# Designing a minibinder against a DUF4440 protein

A methionine at the very tip of the chain marks one end of this binding site, which runs on along the neighbouring helix. The target is a DUF4440 domain-containing protein from Bacillaceae, and the binder is a helical miniprotein of 69 residues.

Target sequence: MKEIALKEHLYVLEEKLLQSDVRKSVIELEELLAHDFVEFGSSGGVFNKEITIGRLPNEETVGEMTITDFEIKLLAPHIVLTTFRLLKHKSMEYSLRSSIWKLTGEQWQMIFHQGTLSSN

Starting design: MDEETKEDIEVFLRKHLGMSEEEVEEAMEELKDAGKAEKLLNKLEKKAKKEKNRSGLVAVRVIRKLLAE

Predicted starting complex, target first:
Amino acid sequence: MKEIALKEHLYVLEEKLLQSDVRKSVIELEELLAHDFVEFGSSGGVFNKEITIGRLPNEETVGEMTITDFEIKLLAPHIVLTTFRLLKHKSMEYSLRSSIWKLTGEQWQMIFHQGTLSSN
Amino acid sequence: MDEETKEDIEVFLRKHLGMSEEEVEEAMEELKDAGKAEKLLNKLEKKAKKEKNRSGLVAVRVIRKLLAE
């Protein structure tokens, strides 16, 4: 995949994970998260795929979120680092985010995510 | 259009515009002609807006960019 198409594809996948309907869908989460997925949440919690699928459907809606400064870095042919800034509009919470995506067959899946609270 | 660009467009049609394999084949044929391509992409954009499909709107934008190269 051309780098520009790959960047936009992974941007769409990151945005999907922010959408309320996707976060409430076990089927969509199973497709987007790798079996060995780990997250270091911006709250300091550690989550895996099983915990995430169990908690996201029942979380309170946090409202609109905006991604800015989205960038990718190809770490290996089928492994990509994404980095971006996230604003949660309701709480005015800013954070820096990173994810590692891996292509398995025809499916890009997130294997790692980390959030770090920031001032802007 | 080179093979990599064709494959990239097919991913967006399938994954973000929800097309079946048959629909992708039909769309790819239309995309070979500039006039038909613009008509198709305008139709897909209008449909994605009506359905509130944000990823579909990104897909249309990306496909236009890939075709322009």

All structures and binding effects here are computed, and only experiments could confirm them. Every mutation is made in the binder, and each mutant is compared with its parent, the best design so far.

## Mutant 1

Problem. Val11, in the binder's first helix, packs against the target's Met1. Is any binding penalty predicted from Val11→Ala?

Solution. Yes, a penalty is predicted, and valine stays. The mutant cannot be placed reliably on the target. Alanine's lone methyl group probably offers too little nonpolar surface here.

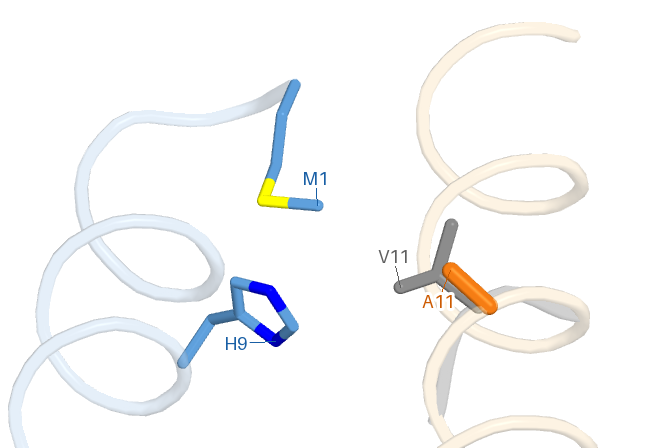
Val11→Ala on the parent's pose near target Met1 and His9, with the old side chain gray, the new one orange and target residues blue. Throughout, dashed lines are the polar contacts of just the one model drawn; only those that persist from model to model count as bonds in the text.

## Mutant 2

Problem. In the binder's fourth helix, Val62 rests on the target's Glu8 and Lys65 grazes its Ile4. In which direction should Val62→Lys with Lys65→Phe shift predicted affinity?

Solution. Downward; affinity likely drops, so neither is kept. No dependable binding mode emerges. Lysine may fit poorly in valine's compact space, or the ring may be unsuitable, but the pair does not separate these effects.

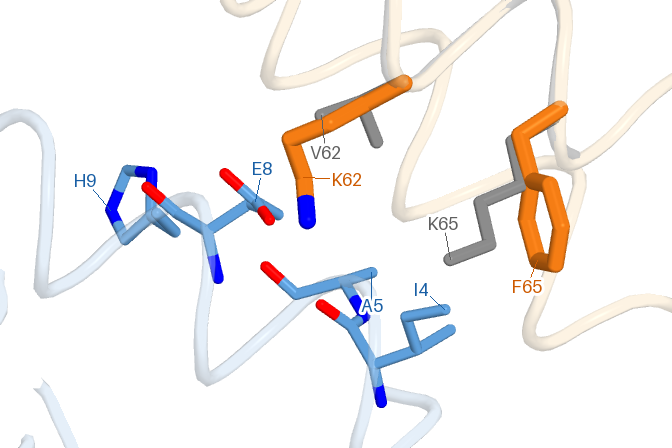
Val62→Lys and Lys65→Phe on the parent's pose, with target Ile4, Ala5, Glu8 and His9.

## Mutant 3

Problem. Binder Lys65 only brushes the target's Ile4. Does Lys65→Leu alone affect predicted binding?

Solution. It seems to: modelled binding weakens, and lysine stays. The mutant's placement is uncertain. Both nonpolar replacements remove a positive charge that may complement acidic target residues nearby.

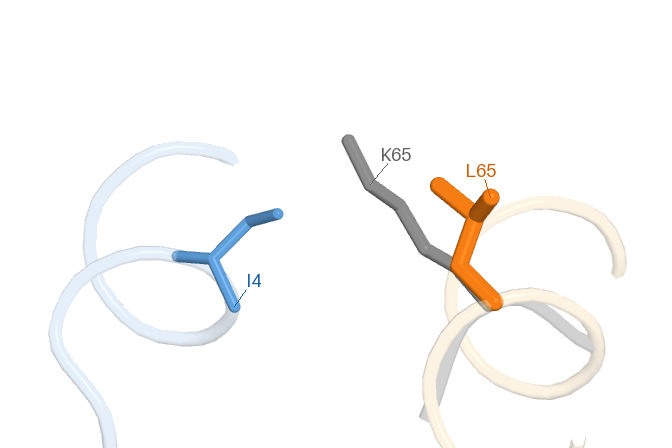
Lys65→Leu on the parent's pose, beside target Ile4.

## Mutant 4

Problem. Ser55, in the binder's fourth helix, lies against the target's Val12. What does Ser55→Ala do to predicted affinity?

Solution. It raises the computed affinity, and this mutant becomes the parent. Ala55 keeps the contact with target Val12. A methyl group probably suits that nonpolar neighbour better than a hydroxyl does, and alanine also favors helix formation.

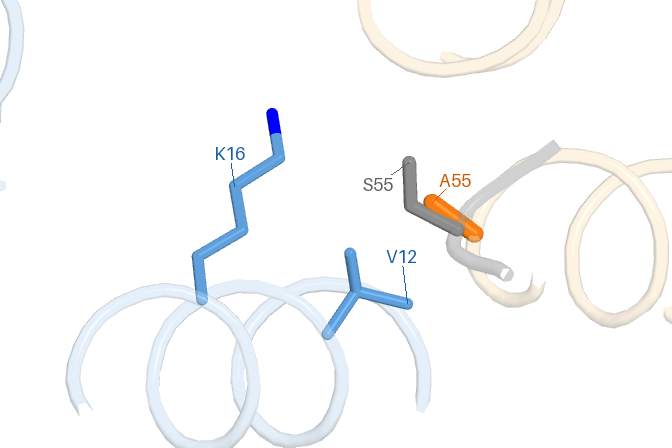
Ser55→Ala beside target Val12 and Lys16.

## Mutant 5

Problem. Binder Glu4 packs on the target's Met1 and Lys2 and hydrogen-bonds to the latter's backbone. Binder Arg61 forms a salt bridge with target Glu8. Is the mutant with Glu4→Tyr and Arg61→Asp predicted to bind more strongly than the parent?

Solution. No, it is predicted to be much weaker and is discarded. Its pose is unresolved. Aspartate would put a negative charge opposite target Glu8, a plausible cause, though the tyrosine may contribute too.

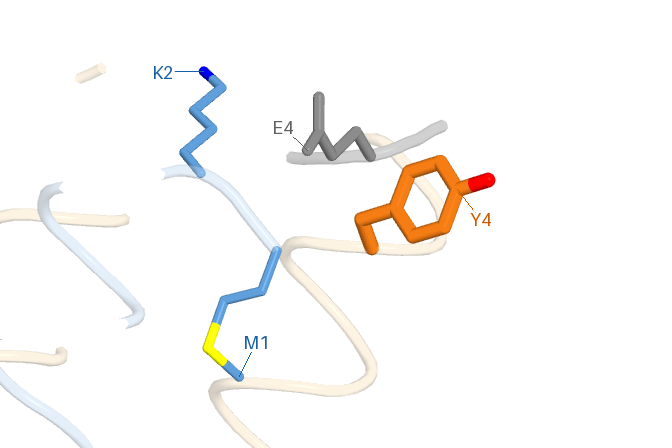
Glu4→Tyr near target Met1 and Lys2.

## Mutant 6

Problem. Binder Val11 still sits against the target's Met1. Does Val11→Ser carry a predicted binding penalty?

Solution. Yes, a large one is predicted, so valine stays. No trustworthy complex results. Serine is small like alanine and polar as well, which probably makes it an even poorer partner for this surface.

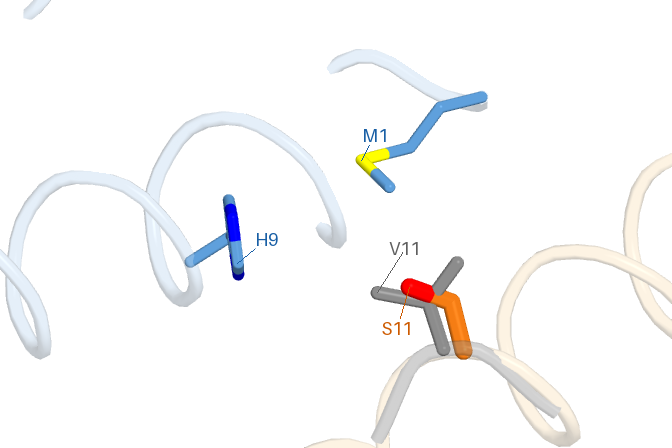
Val11→Ser near target Met1 and His9.

## Mutant 7

Problem. Asp8, in the binder's first helix, touches the target's Met1 and Ala5 and hydrogen-bonds to the backbone of its Lys2. Predict which way Asp8→Arg shifts affinity.

Solution. Sharply downward; affinity likely plunges, and aspartate is retained. The docking becomes unreliable. A short carboxylate can accept a backbone hydrogen bond near the start of the target's helix, whereas long, positive arginine is unlikely to fill that role.

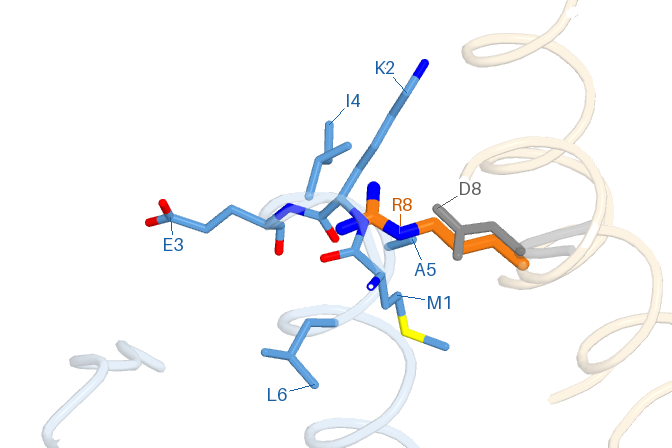
Asp8→Arg on the parent's pose, with the target stretch from Met1 to Leu6.

## Mutant 8

Problem. The parent's Val11 contacts the target's Met1. Does Val11→Phe alter modelled binding?

Solution. It seems to: predicted binding improves greatly, making this the new parent. Phe11 keeps target Met1 and also reaches target His9. Elsewhere, binder Lys65 gains a salt bridge to target Glu8, while binder Glu4 and His16 lose packing on target Met1 and His9, respectively. The broad ring probably covers surface that valine, alanine and serine cannot reach.

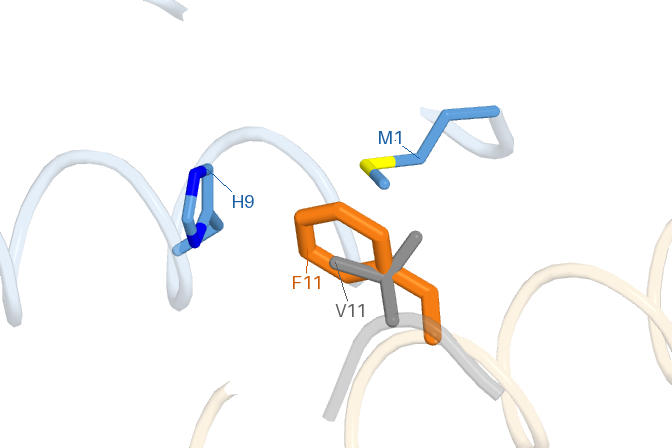
Val11→Phe with target Met1 and His9.

## Mutant 9

Problem. In the binder's first helix, Lys15 skims the target's His9, while His16 hydrogen-bonds to that histidine and packs on target Val12. What do Lys15→Ala and His16→Gly together do to predicted affinity?

Solution. They raise it greatly in the calculation, and both are carried forward. Ala15 lightly touches target Val12 and Lys16, and Gly16 just reaches Val12. Binder Phe11 leaves target Met1 and now lies across His9, Val12 and Leu13.

Binder Glu4 regains target Met1, while binder Asp8 loses target Ala5 and binder Val58 loses target Val12. Trimming the side chains may let the ring settle onto a better patch, but neither mutation can be credited alone.

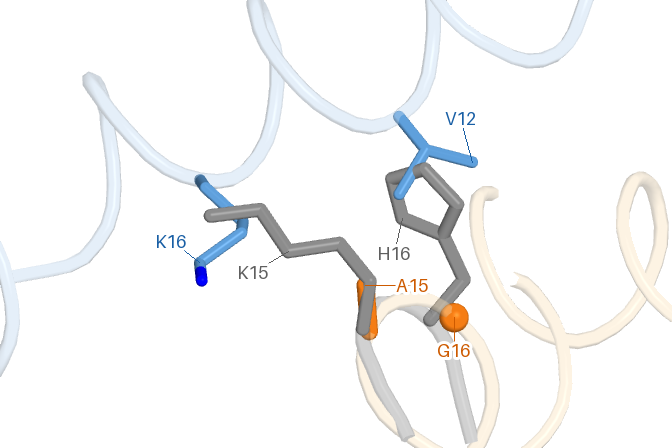
Lys15→Ala and His16→Gly near target Val12 and Lys16, with the old binder laid onto the new pose.

## Mutant 10

Problem. Binder Glu4 packs on the target's Met1 and Lys2 and hydrogen-bonds to their backbone. Binder Phe11 covers target His9, Val12 and Leu13. Is the mutant with Glu4→Arg and Phe11→Gln expected to be a stronger binder than the parent?

Solution. No, it is expected to be far weaker and is dropped. Its position on the target is unclear. Glutamine gives up the aromatic surface, and arginine brings positive charge near target Lys2; either could be responsible.

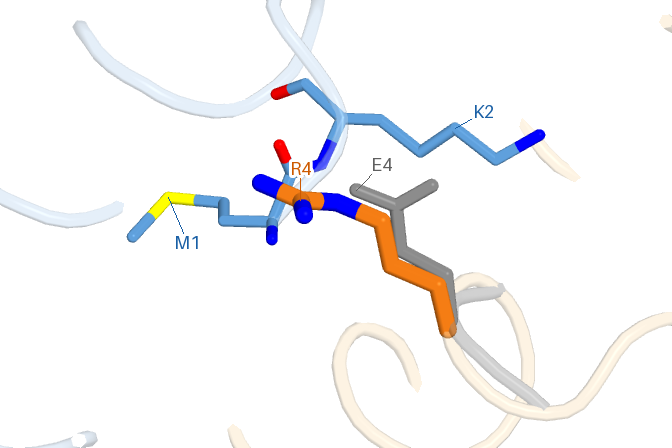
Glu4→Arg on the parent's pose, near target Met1 and Lys2.

## Mutant 11

Problem. Binder Phe11 spans the target's His9, Val12 and Leu13. Is there a predicted binding penalty from Phe11→Leu?

Solution. Yes, a heavy one is predicted, and phenylalanine stays. Leu11 holds only target His9. Binder Asp2 loses its salt bridge to target Lys2, and binder Ala55 and Val58 slip off target Glu15 and Glu8, respectively.

New contacts, from binder Ala15 to target Lys16 and from binder Arg54 to target Glu15 and Met65, do not compensate. Being nonpolar appears insufficient here: the ring's size and flatness probably matter.

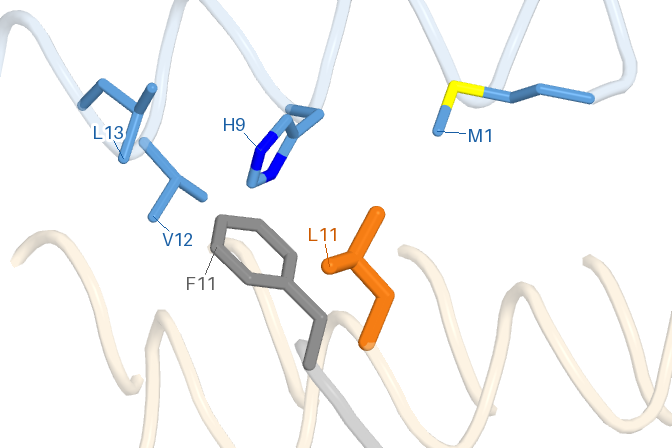
Phe11→Leu with target Met1, His9, Val12 and Leu13.

## Mutant 12

Problem. Glu69, the binder's last residue, forms a salt bridge with the target's Lys2. Which way does Glu69→Asn move predicted affinity?

Solution. Neither way; affinity is likely about unchanged, and the parent stands. Asn69 loses the bridge and merely grazes target Ile4. An ion pair at a flexible chain end may be worth little, since water competes for both charges.

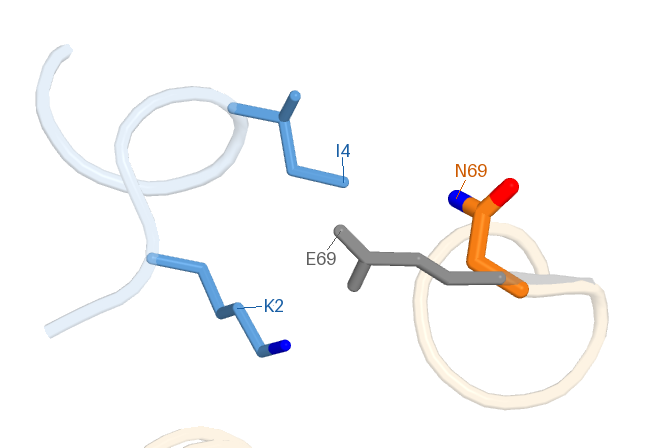
Glu69→Asn near target Lys2 and Ile4.

## Mutant 13

Problem. Binder Glu4 lies against the target's Met1 and Lys2, hydrogen-bonding to their backbone. Does Glu4→Ile make a difference to predicted binding?

Solution. It doesn't appear to: computed binding is about the same, so glutamate stays. Ile4 keeps the packing without the hydrogen bonds. Those bonds may add little, or nonpolar contact may offset their loss.

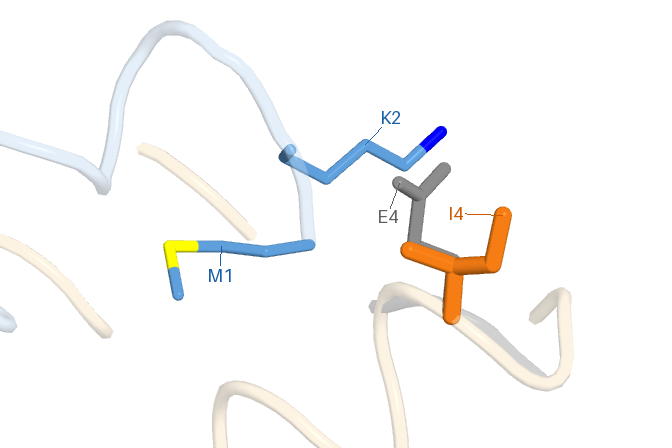
Glu4→Ile beside target Met1 and Lys2.

## Mutant 14

Problem. Binder Ala15 makes only glancing contact with the target's Val12 and Lys16. What does Ala15→Ile do to expected affinity?

Solution. It lowers the predicted affinity, and alanine is kept. Ile15 packs more fully on both target residues, so the contacts alone do not explain the loss. Its branched bulk may strain the helix or hinder a close approach.

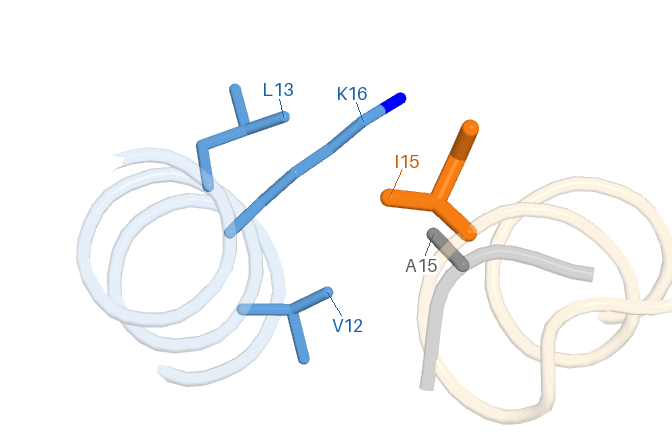
Ala15→Ile with target Val12, Leu13 and Lys16.

## Mutant 15

Problem. Phe12, in the binder's first helix, packs on the target's Ala5, Glu8, His9 and Val12. Ala68, in the fourth helix, has no lasting target contact. Is the mutant with Phe12→Val and Ala68→Lys predicted to bind better than the parent?

Solution. No, it is predicted to bind far more weakly, and neither mutation is kept. No clear pose is found. Shrinking the central ring is the likelier cause, although the mutations are not tested separately.

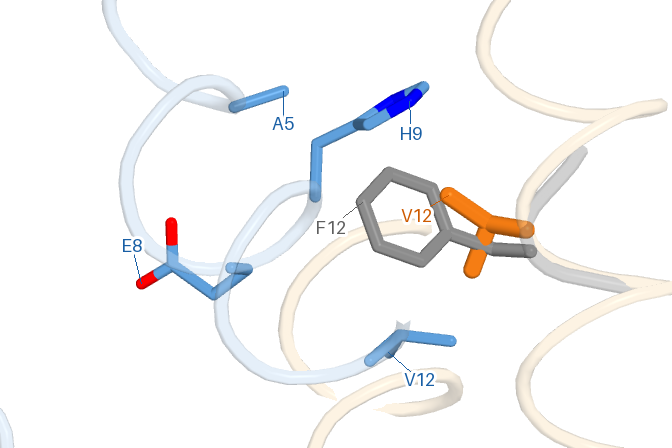
Phe12→Val on the parent's pose, with target Ala5, Glu8, His9 and Val12.

## Mutant 16

Problem. Binder Phe12 nestles among the target's Ala5, Glu8, His9 and Val12. Should we expect a binding penalty from Phe12→Trp?

Solution. Yes, a severe one is predicted, so phenylalanine remains. The complex can no longer be modelled with confidence. Tryptophan's larger ring system probably overfills the space; together with the valine mutant, this suggests a close fit for phenylalanine.

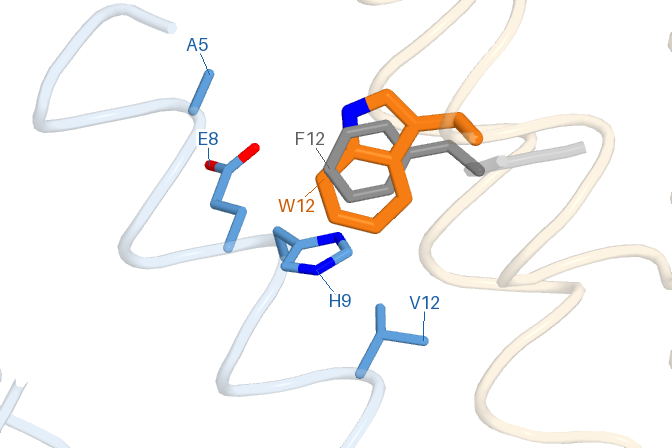
Phe12→Trp with target Ala5, Glu8, His9 and Val12.

## Mutant 17

Problem. Binder Asp8 packs on the target's Met1 and hydrogen-bonds to the backbone of its Lys2. Predict the direction in which Asp8→Leu shifts affinity.

Solution. Downward; affinity likely falls, and aspartate stays. Leu8 only skims target Lys2, Ala5 and His9. Binder Asp2 loses its salt bridge to target Lys2, and binder Leu66 comes away from target Lys2 and Ile4. Like arginine, leucine lacks a side-chain hydrogen-bond acceptor, which may be what secures this end of the interface.

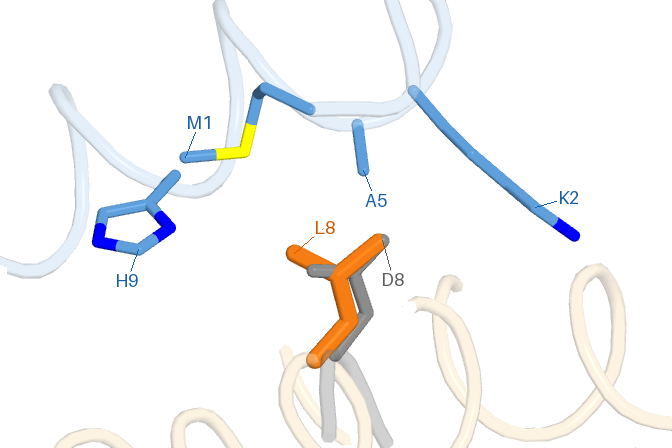
Asp8→Leu with target Met1, Lys2, Ala5 and His9.

## Mutant 18

Problem. In the binder's fourth helix, Ala55 now rests on the target's Glu15, and Val58 on its Glu8 and Tyr11. Do Ala55→Tyr and Val58→Leu together affect predicted binding?

Solution. They seem to: modelled binding weakens greatly, and the parent is kept. The mutant has no well-defined placement. Both side chains grow and may push the helix away from the target, though their separate shares are unknown.

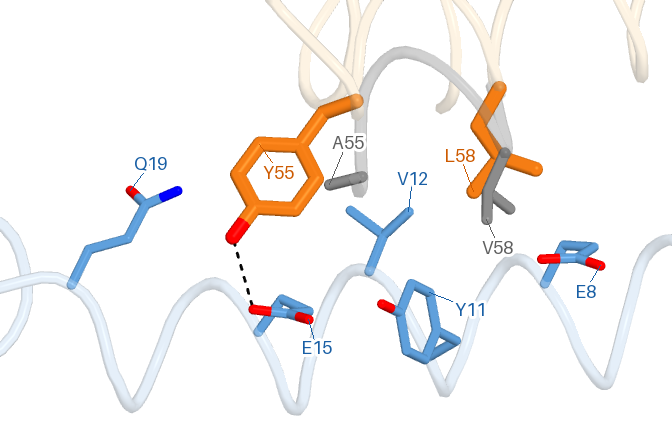
Ala55→Tyr and Val58→Leu with target Glu8, Tyr11, Val12, Glu15 and Gln19.

## Mutant 19

Problem. Binder Val58 sits against the target's Glu8 and Tyr11. What does Val58→Glu do to computed affinity?

Solution. It lowers the predicted affinity steeply, so valine stays. The binding mode is left in doubt. Glutamate would replace compact nonpolar packing with a negative charge beside target Glu8, probably causing repulsion.

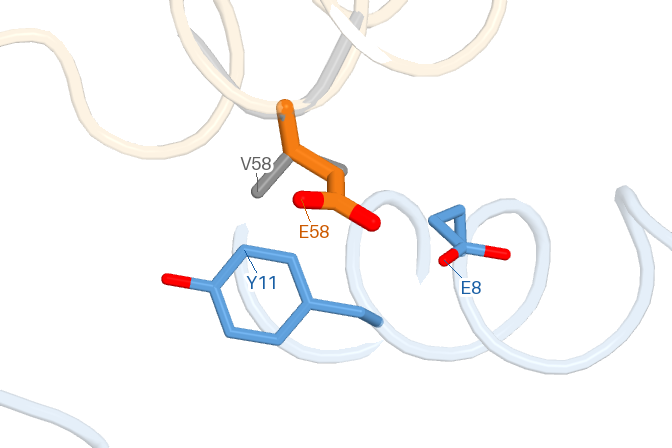
Val58→Glu on the parent's pose, beside target Glu8 and Tyr11.

## The resulting design

The best design overall is Mutant 9, which carries Val11→Phe, Lys15→Ala, His16→Gly and Ser55→Ala. It is predicted to bind far better than the starting design, and its interface is modelled with confidence.

Final design: MDEETKEDIEFFLRAGLGMSEEEVEEAMEELKDAGKAEKLLNKLEKKAKKEKNRAGLVAVRVIRKLLAE

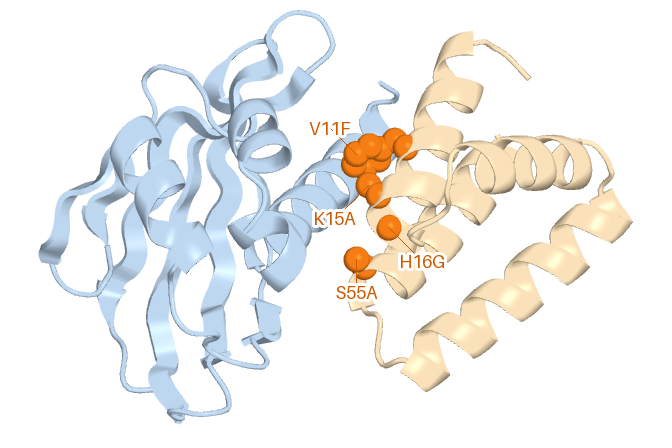
The whole final complex, with the target pale blue, the binder pale orange and side chains that differ from the start as orange spheres.

## What this target wants from a binder

The predictions favor phenylalanine at binder positions 11 and 12. The first covers target His9, Val12 and Leu13, and the second fits among target Ala5, Glu8, His9 and Val12. Smaller side chains at 11 and tryptophan at 12 are disfavored. Nearby, the calculations prefer the small pair Ala15 and Gly16 on the binder, even at the cost of a hydrogen bond.

At the target's N-terminus, they favor binder Asp8, a short acceptor for the backbone, over arginine or leucine. The binder's edge is more forgiving: isoleucine at 4 or asparagine at 69 leaves predicted binding about the same.

Along the binder's fourth helix, the predictions favor compact nonpolar residues at 55, 58 and 62, with Arg61 and Lys65 facing target Glu8, although the evidence for 61 and 62 comes only from double mutants. They argue against placing acidic residues near that glutamate, making position 65 nonpolar, or enlarging 55 and 58 together.